Reshaping a minibinder against UDP-glucuronate decarboxylase

This site on UDP-glucuronate decarboxylase mixes hydrocarbon, tyrosine rings and charged side chains across several helices and loops. A binder must cover the greasy parts without crowding them or burying a charge that has no partner. The starting design, a 75-residue minibinder, met the site with two helices and nearby loops.

Target sequence: MRYLVTGGAGFIGSTLCRKLLTEGHSVACLDDLSTGNRENITELDVHERFEFFNHDLTKPFFPDKIDAIFNLACPASPVHYQYNPIRTLKMGTLAMYNVLGMASRLNVPILQASTSEIYGDPSEHPQKESYLGNVNPIGPRACYDEGKRVAEALCVAYESYNNVKVHIARIFNTYGPFMDPKDGRVVSNFIVQALRGKPITVYGNGSQTSSFCFVDDLVDGLIKLLNSDFRGPVNLGNPDEYSMIKFAEIIKKKTNSSSEIVFKDLPEDDPKKRCPDISLAKEFLNWEPKVSLEEGINKTIDWFKQK

Starting binder: SSRFEFYTPEQLFYKFERAMIVLEIFADDDDDDDDDDDEIRELIEEFIEAYRQVFKKLGAEKEFNEYFKELLEKL

The two are predicted to dock like this:
Amino acid sequence: MRYLVTGGAGFIGSTLCRKLLTEGHSVACLDDLSTGNRENITELDVHERFEFFNHDLTKPFFPDKIDAIFNLACPASPVHYQYNPIRTLKMGTLAMYNVLGMASRLNVPILQASTSEIYGDPSEHPQKESYLGNVNPIGPRACYDEGKRVAEALCVAYESYNNVKVHIARIFNTYGPFMDPKDGRVVSNFIVQALRGKPITVYGNGSQTSSFCFVDDLVDGLIKLLNSDFRGPVNLGNPDEYSMIKFAEIIKKKTNSSSEIVFKDLPEDDPKKRCPDISLAKEFLNWEPKVSLEEGINKTIDWFKQK
Amino acid sequence: SSRFEFYTPEQLFYKFERAMIVLEIFADDDDDDDDDDDEIRELIEEFIEAYRQVFKKLGAEKEFNEYFKELLEKL
Repeated sequence: MRYLVTGGAGFIGSTLCRKLLTEGHSVACLDDLSTGNRENITELDVHERFEFFNHDLTKPFFPDKIDAIFNLACPASPVHYQYNPIRTLKMGTLAMYNVLGMASRLNVPILQASTSEIYGDPSEHPQKESYLGNVNPIGPRACYDEGKRVAEALCVAYESYNNVKVHIARIFNTYGPFMDPKDGRVVSNFIVQALRGKPITVYGNGSQTSSFCFVDDLVDGLIKLLNSDFRGPVNLGNPDEYSMIKFAEIIKKKTNSSSEIVFKDLPEDDPKKRCPDISLAKEFLNWEPKVSLEEGINKTIDWFKQK
Repeated sequence: SSRFEFYTPEQLFYKFERAMIVLEIFADDDDDDDDDDDEIRELIEEFIEAYRQVFKKLGAEKEFNEYFKELLEKL
């Protein structure tokens, strides 16, 4: 099959492109490189079944011979939304409209990469797909979260009105090779601190928990969802929770670091705890994460060492 | 299988309402004369009609039209 992967130069997108090529498929990788990193996909240029398109999806794209679409393009990180939030939202909405229009014209299935952030600051744990979320409509992240909610609403509209086969993946925290070392996420921060011999910074007393899905497991879930007959939104993530102190200890051990683990007061905005209920993914996709935290952390450390 | 069996009518109303709040901000926040304003307007019209069809398939088009009218009066 020939897949279109939008956002294919990103963290998750580049791993998906690699996986599809390894499975014997052809890949059209589309990325405007505003947040994507061309270096993530440079080794793929030698593959005869790989083609890269530098294209802004706010303008229509007219490919031929596409059998399915993975829409992983995200117009901005939270940092980019601070730049011009209303215009960023408007452009992201137009891009989503164009991609859904493409799926409709080609009569092909599409997977939309949504986010666990649509659950907001949840009042239930773990979050099921039926949970509506508890979202603060005012705040620095509000534009990103609302953009993803609009994208999900457009998916429903196109499925109903245009008979487009749409899959919605609500992606939870993901880690692994090719993640940006400067993205400010816990796993990358701890690894960089440990490798540089700097103090590993744990906020609070370290007893708060989080869960992380290894990127190879996530990509397997995305492929299974697109190939399924399931039409509701699906959580893709790892429900295994670990304390922040446990994460720090694992990373310190695996990096063989002399770094101290230090504790700092919680920042003004408390980290939101999100943990997926993956019952639908298990039942309808026969999917669950397989990579243990220790194995995934080792692979991630090895990648950061090579940089 | 039907694509709507995985959504309750409450979830569908919620999705529509949240999206309309954002889309109305686009329509009101026109500080530049861009051609994309026409594209946004077309998108909004198609979105509204698409959701009307969703609720028509659910046997609830009348309720949707009444709810939508009330929503517009508050926006």

All structures, and all verdicts on whether binding rose, fell or stayed level, came from computation rather than measurement. Each round made two replacements in the reference, the best design up to that point. Target residues are called out as the target's; all others belong to the binder.

Round 1. E42->D and E46->N shortened two side chains on the second helix. E42 had grazed target Y97, while E46 lay against that ring and hydrogen-bonded to it. With both replacements, the modelled complex seemed just as tightly bound, and the reference stayed. N46 gave up the packing but kept the hydrogen bond, which may have been enough.

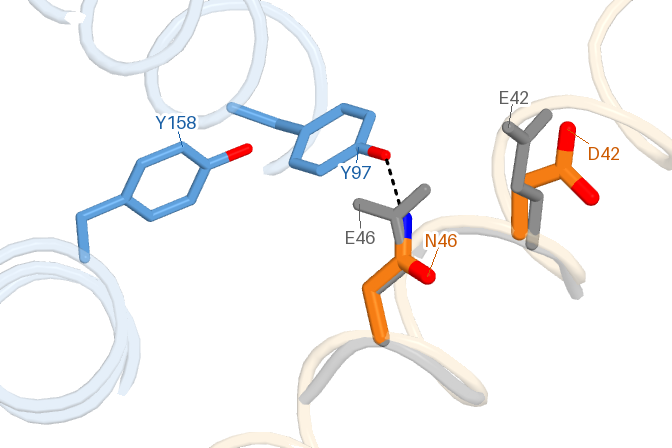
E46->N and E42->D near target Y97 and Y158, with old side chains gray, new ones orange and target residues blue, as in all close-ups. Each close-up shows one of several predicted models, with close polar atoms joined by dashes; the text follows the consensus of the predictions, so the two can differ.

Round 2. Q11->H and F26->Q altered the first helix. Q11 had hydrogen-bonded to the backbone of target S130, and F26 had rested on target L89, K90 and T93. With this pair present, the binder's hold was predicted to loosen, so it was dropped. H11 lost the backbone bond. Q26 gained a bond to target T93 but put an amide on a largely nonpolar patch. Either could have been costly.

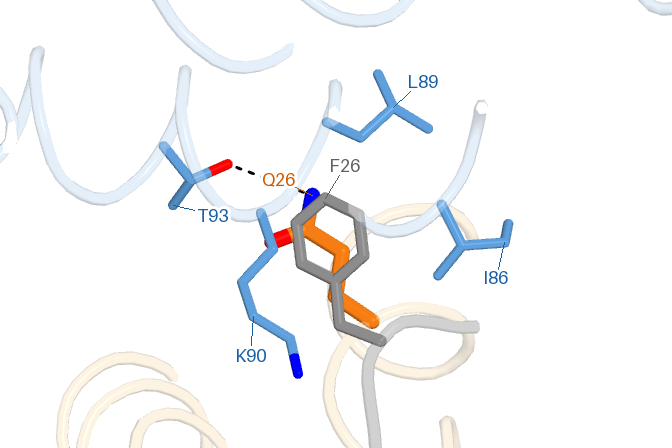
F26->Q among target I86, L89, K90 and T93.

Round 3. A19->K and K57->L replaced an alanine lying against target V150 and a lysine bonded to the backbone of target S160. In predicted binding, the advantage went to the reference by a wide margin. The variant could not be placed reliably on the target. A long, charged chain probably did not fit where a methyl group had sat, although the change at 57 may have contributed.

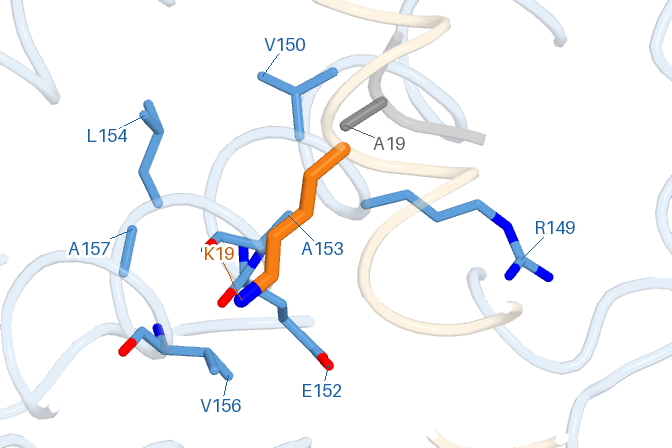
A19->K near target V150 and A153, with the variant laid onto the earlier design's pose.

Round 4. R3->G and K15->Q removed two positive charges. R3 had formed a salt bridge with target E159, and K15 another with target E152, close to the like charge of target R170. The model indicated essentially unaltered binding, and the reference stood. G3 bonded to target E159 through its backbone, while Q15 made only faint contacts. Neither salt bridge appeared essential, perhaps because water competes well for exposed charges.

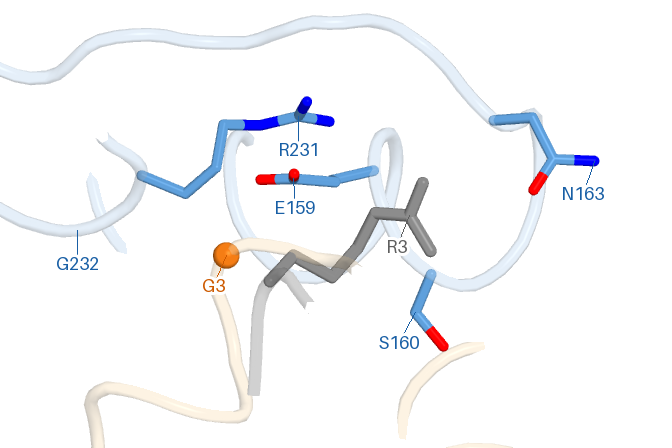
R3->G near target E159, S160 and R231.

Round 5. F4->W enlarged a ring that touched target S160, and Q11->L replaced the amide bonded to the backbone of target S130. Versus the reference, the variant was predicted to be the weaker binder and was set aside. W4 additionally reached target V156, while L11 kept only the contact with target L132. As in round 2, losing the backbone bond was a plausible cause, though it was not tested alone.

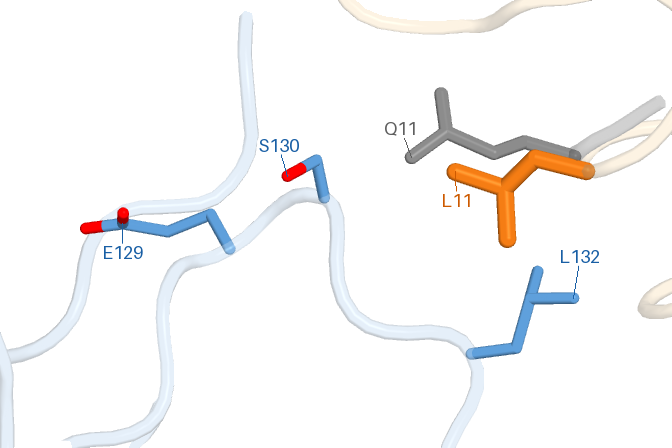
Q11->L beside target E129, S130 and L132.

Round 6. D36->G removed a side chain touching target M91, and F47->Y added a hydroxyl to the ring against target A153. The computed complex seemed far more loosely bound, and neither replacement was kept. G36 made little contact, Y47 met target A153 and A157, and Q11 lost its backbone bond. The hydroxyl may have been poorly accommodated on this nonpolar surface, or glycine may have destabilized the second helix.

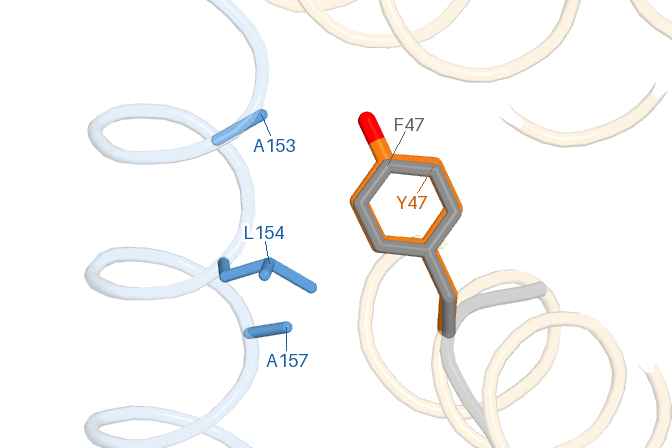
F47->Y facing target A153, L154 and A157.

Round 7. F26->L and A50->G trimmed residues that lay, respectively, on target L89, K90 and T93 and on target A157 and Y161. Provided both were present, the binder's hold was expected to tighten, and this variant became the reference. L26 retained the ring's partners and added a backbone hydrogen bond to target K90. G50 touched the target only lightly, but E46 gained a bond to target Y158 and F47 reached target A157. Smaller side chains may have let the helices settle more snugly, with the credit impossible to divide.

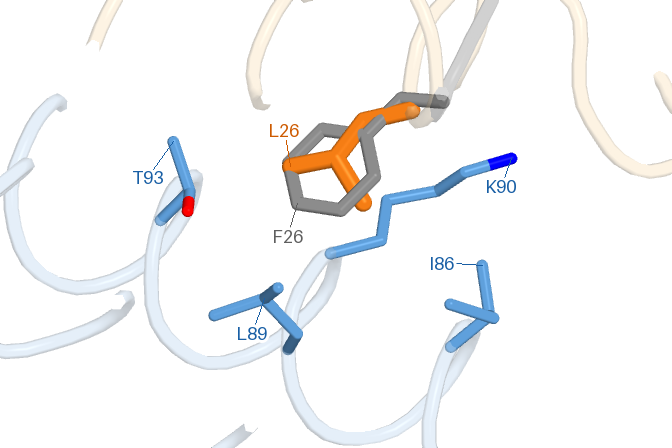
F26->L among target I86, L89, K90 and T93.

Round 8. F6->Y and K15->A came next. In the new reference, F6 touched target S130, F230, P233 and L280, and K15 lay by target L132, near target R170. Predicted binding against the reference was a tie, so nothing was carried forward. Y6 rested along target F230, R231 and G232, and A15 just brushed target A153. The loop seemed able to seat either ring, and lysine at 15 again looked dispensable.

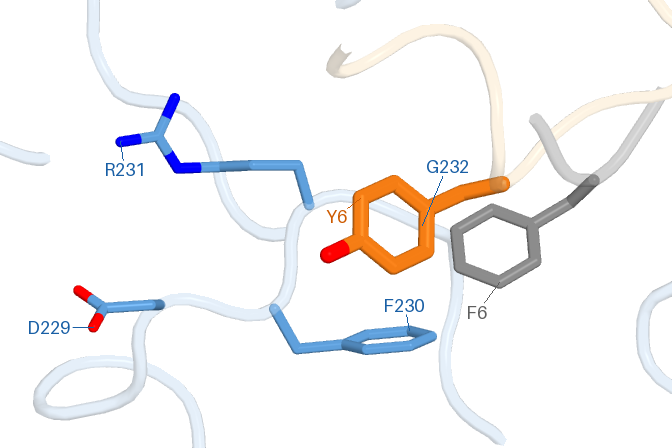
F6->Y near target F230, R231 and G232, with the old binder laid onto the new pose.

Round 9. A19->R replaced the alanine against target V150, and G50->A restored a methyl group near target A157 and Y161. The model reported severely impaired binding, and the reference remained. No dependable bound arrangement emerged. Because the starting design had accommodated A50, arginine was the likelier cause, echoing lysine in round 3.

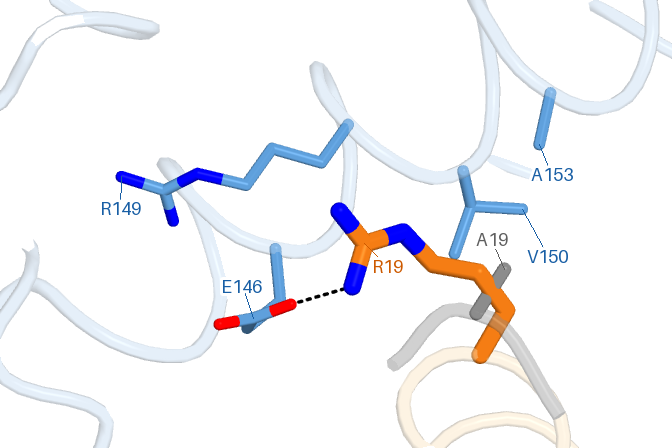
A19->R near target E146, R149, V150 and A153.

Round 10. G50->D and V54->A changed two light contacts, the first with target A157, S160 and Y161 and the second with target V156 and S160. The variant was predicted to bind much more weakly than the reference and was discarded. D50 pressed against target A157 and Y161, A54 had no consistent partner, and E46 lost its bond to target Y158. Shielding a carboxylate from water without a countercharge probably carried a penalty.

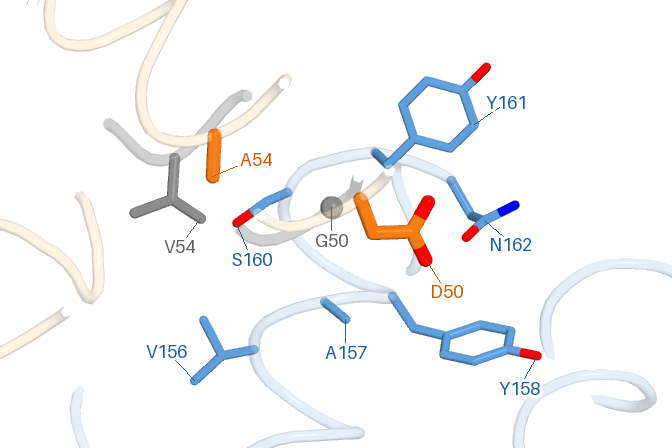
G50->D and V54->A near target V156, A157, S160 and Y161.

Round 11. F4->Y altered a ring skimming target V156 and S160, and G50->N added an amide beside target A157 and Y161. With these replacements, the modelled complex seemed more loosely bound, so the reference stayed. Y4 touched target S160, and N50 hydrogen-bonded to target N162, but E46 no longer lay against target Y97 or Y161. Even a neutral side chain at 50 may have held the helix away.

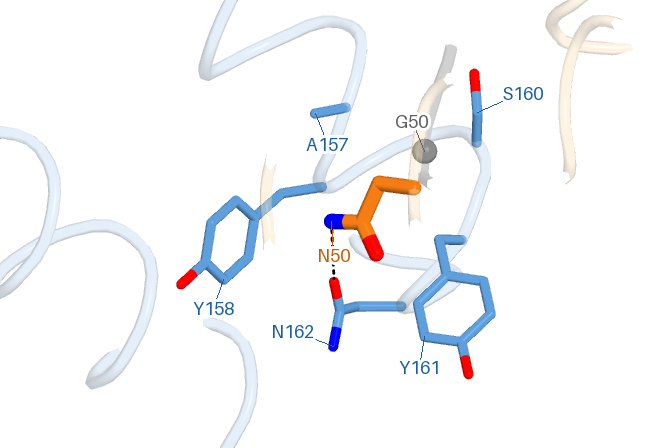
G50->N beside target A157, Y161 and N162.

Round 12. E46->D shortened the residue bonded to target Y97 and Y158, and F47->W enlarged the ring on target A153, L154 and A157. Given this pair, the binder's hold was predicted to loosen sharply, and it was not adopted. D46 kept only the bond to target Y97, while W47 had the same partners as before. A similarly short residue at 46 had been tolerated in round 1, so suspicion fell more on the bulk of tryptophan.

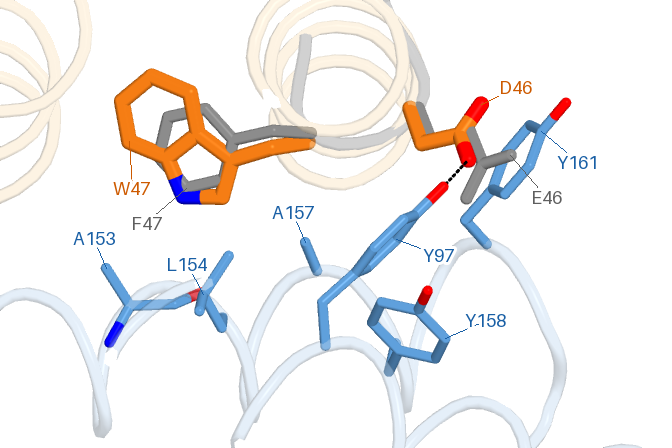
F47->W and E46->D near target Y97, A153, L154, A157 and Y158.

Round 13. Y7->H and E46->L replaced two hydrogen-bonding residues. Y7 had bonded to the backbone of target E129 and touched target S130 and L132, while E46 had bonded to target Y97 and Y158. The computed advantage in binding lay with the reference. H7 touched target P233 instead, and L46 leaned on target Y158 and Y161. Leucine could not engage the tyrosine hydroxyls, a possible cost that a new bond from E42 to target Y97 apparently did not offset.

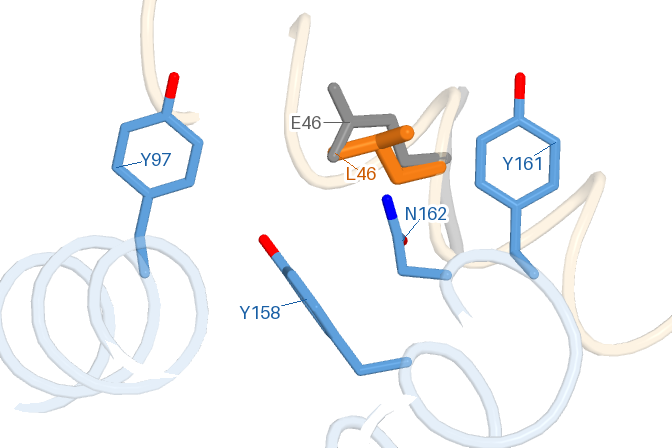
E46->L among target Y97, Y158 and Y161.

Round 14. Y7->E replaced the same tyrosine beside target E129, S130 and L132, and E39->I replaced a glutamate that only skirted target L94 and Y97. The model predicted improved binding, and the variant became the reference. I39 nestled against target L94 and Y97, E7 touched target P233, and K57 gained a bond to target S160. Covering a leucine and an aromatic ring with branched hydrocarbon was the most natural explanation, though the share due to E7 remained unknown.

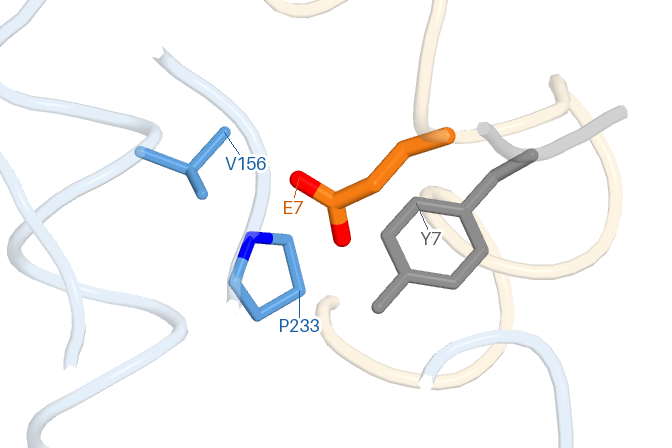
Y7->E near target V156 and P233, with the old binder laid onto the new pose.

Round 15. E46->Q neutralized the residue now engaging target Y158 and Y161, and V54->I enlarged one lightly touching target V156 and S160. By prediction, the variant was about as good a binder as the reference, which was retained. Q46 preserved the bond to target Y158, suggesting that charge was not required there. I54 made fuller contact, but Q11 and K57 lost hydrogen bonds, perhaps cancelling any gain.

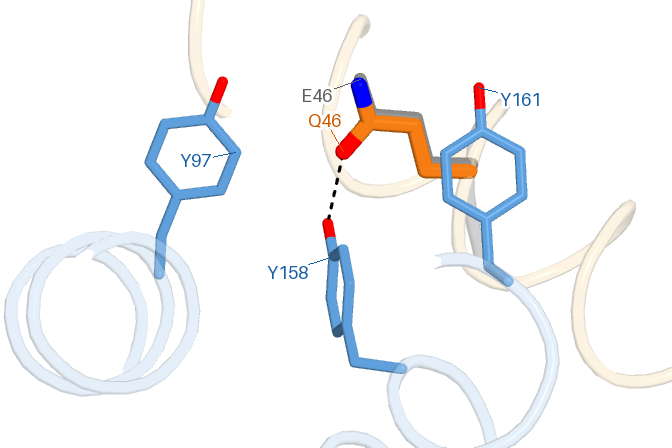
E46->Q among target Y97, Y158 and Y161.

Round 16. R3->K replaced an arginine that paired with target E159 and bonded to the backbone of target V166 and R231. L23->R replaced a leucine at the fringe of target T93 and V150. The modelled complex seemed far more loosely bound, and both were dropped. The prediction gave no trustworthy placement for the binder. Since even glycine had been tolerated at 3, a bulky charge at 23 was the more probable culprit.

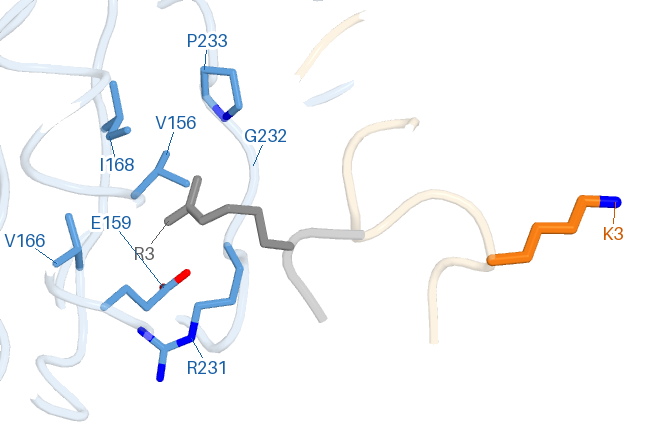
R3->K near target E159, V166 and R231, with the variant laid onto the earlier design's pose.

Round 17. Y14->R replaced a ring on target L132, and F47->L reduced the one on target A153, L154 and A157. With both in place, the binder's grip was expected to stay about the same, leaving the reference unchanged. R14 still lay against target L132, presumably through its hydrocarbon stem, and L47 kept only target A153. Position 47 seemed to accept a smaller nonpolar residue more readily than a larger ring.

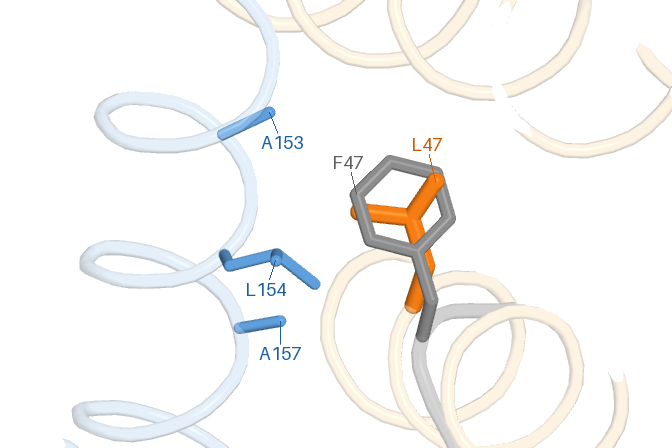
F47->L facing target A153, L154 and A157.

The best design overall was that of round 14, carrying Y7->E, F26->L, E39->I and A50->G. It was predicted to bind far better than the start, with a confidently modelled interface.

Final binder: SSRFEFETPEQLFYKFERAMIVLEILADDDDDDDDDDDIIRELIEEFIEGYRQVFKKLGAEKEFNEYFKELLEKL

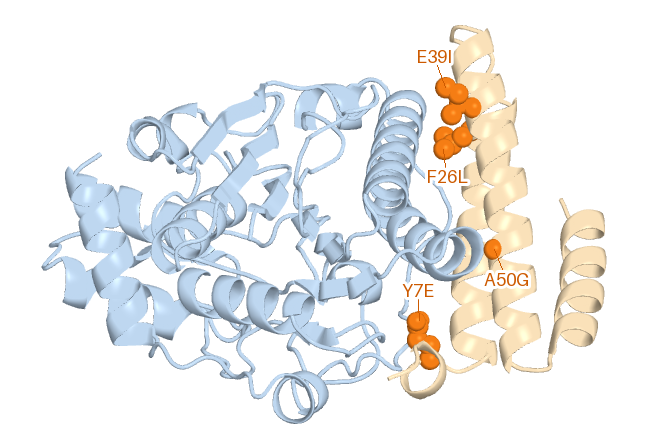
The final complex, with the target pale blue, the binder pale orange and side chains that differ from the start as orange spheres.

Because replacements came in pairs, preferences at single positions remained inferences. The predictions favored a closely fitted nonpolar center: alanine at 19 against target V150, leucine at 26 on target L89, K90 and T93, isoleucine at 39 on target L94 and Y97, phenylalanine or leucine at 47 over target A153, and glycine at 50 beside target A157 and Y161. V22, I40, L43 and Y51 also lined this surface but were never varied.

Around that center, the predictions favored glutamine at 11 for the backbone of target S130, and an acid or amide at 46 for the target's tyrosine hydroxyls, with glutamate and glutamine reaching target Y158. The salt bridges from positions 3 and 15 appeared optional. They argued against long positive side chains at 19 and 23, enlarged rings at 47, and aspartate or asparagine at 50.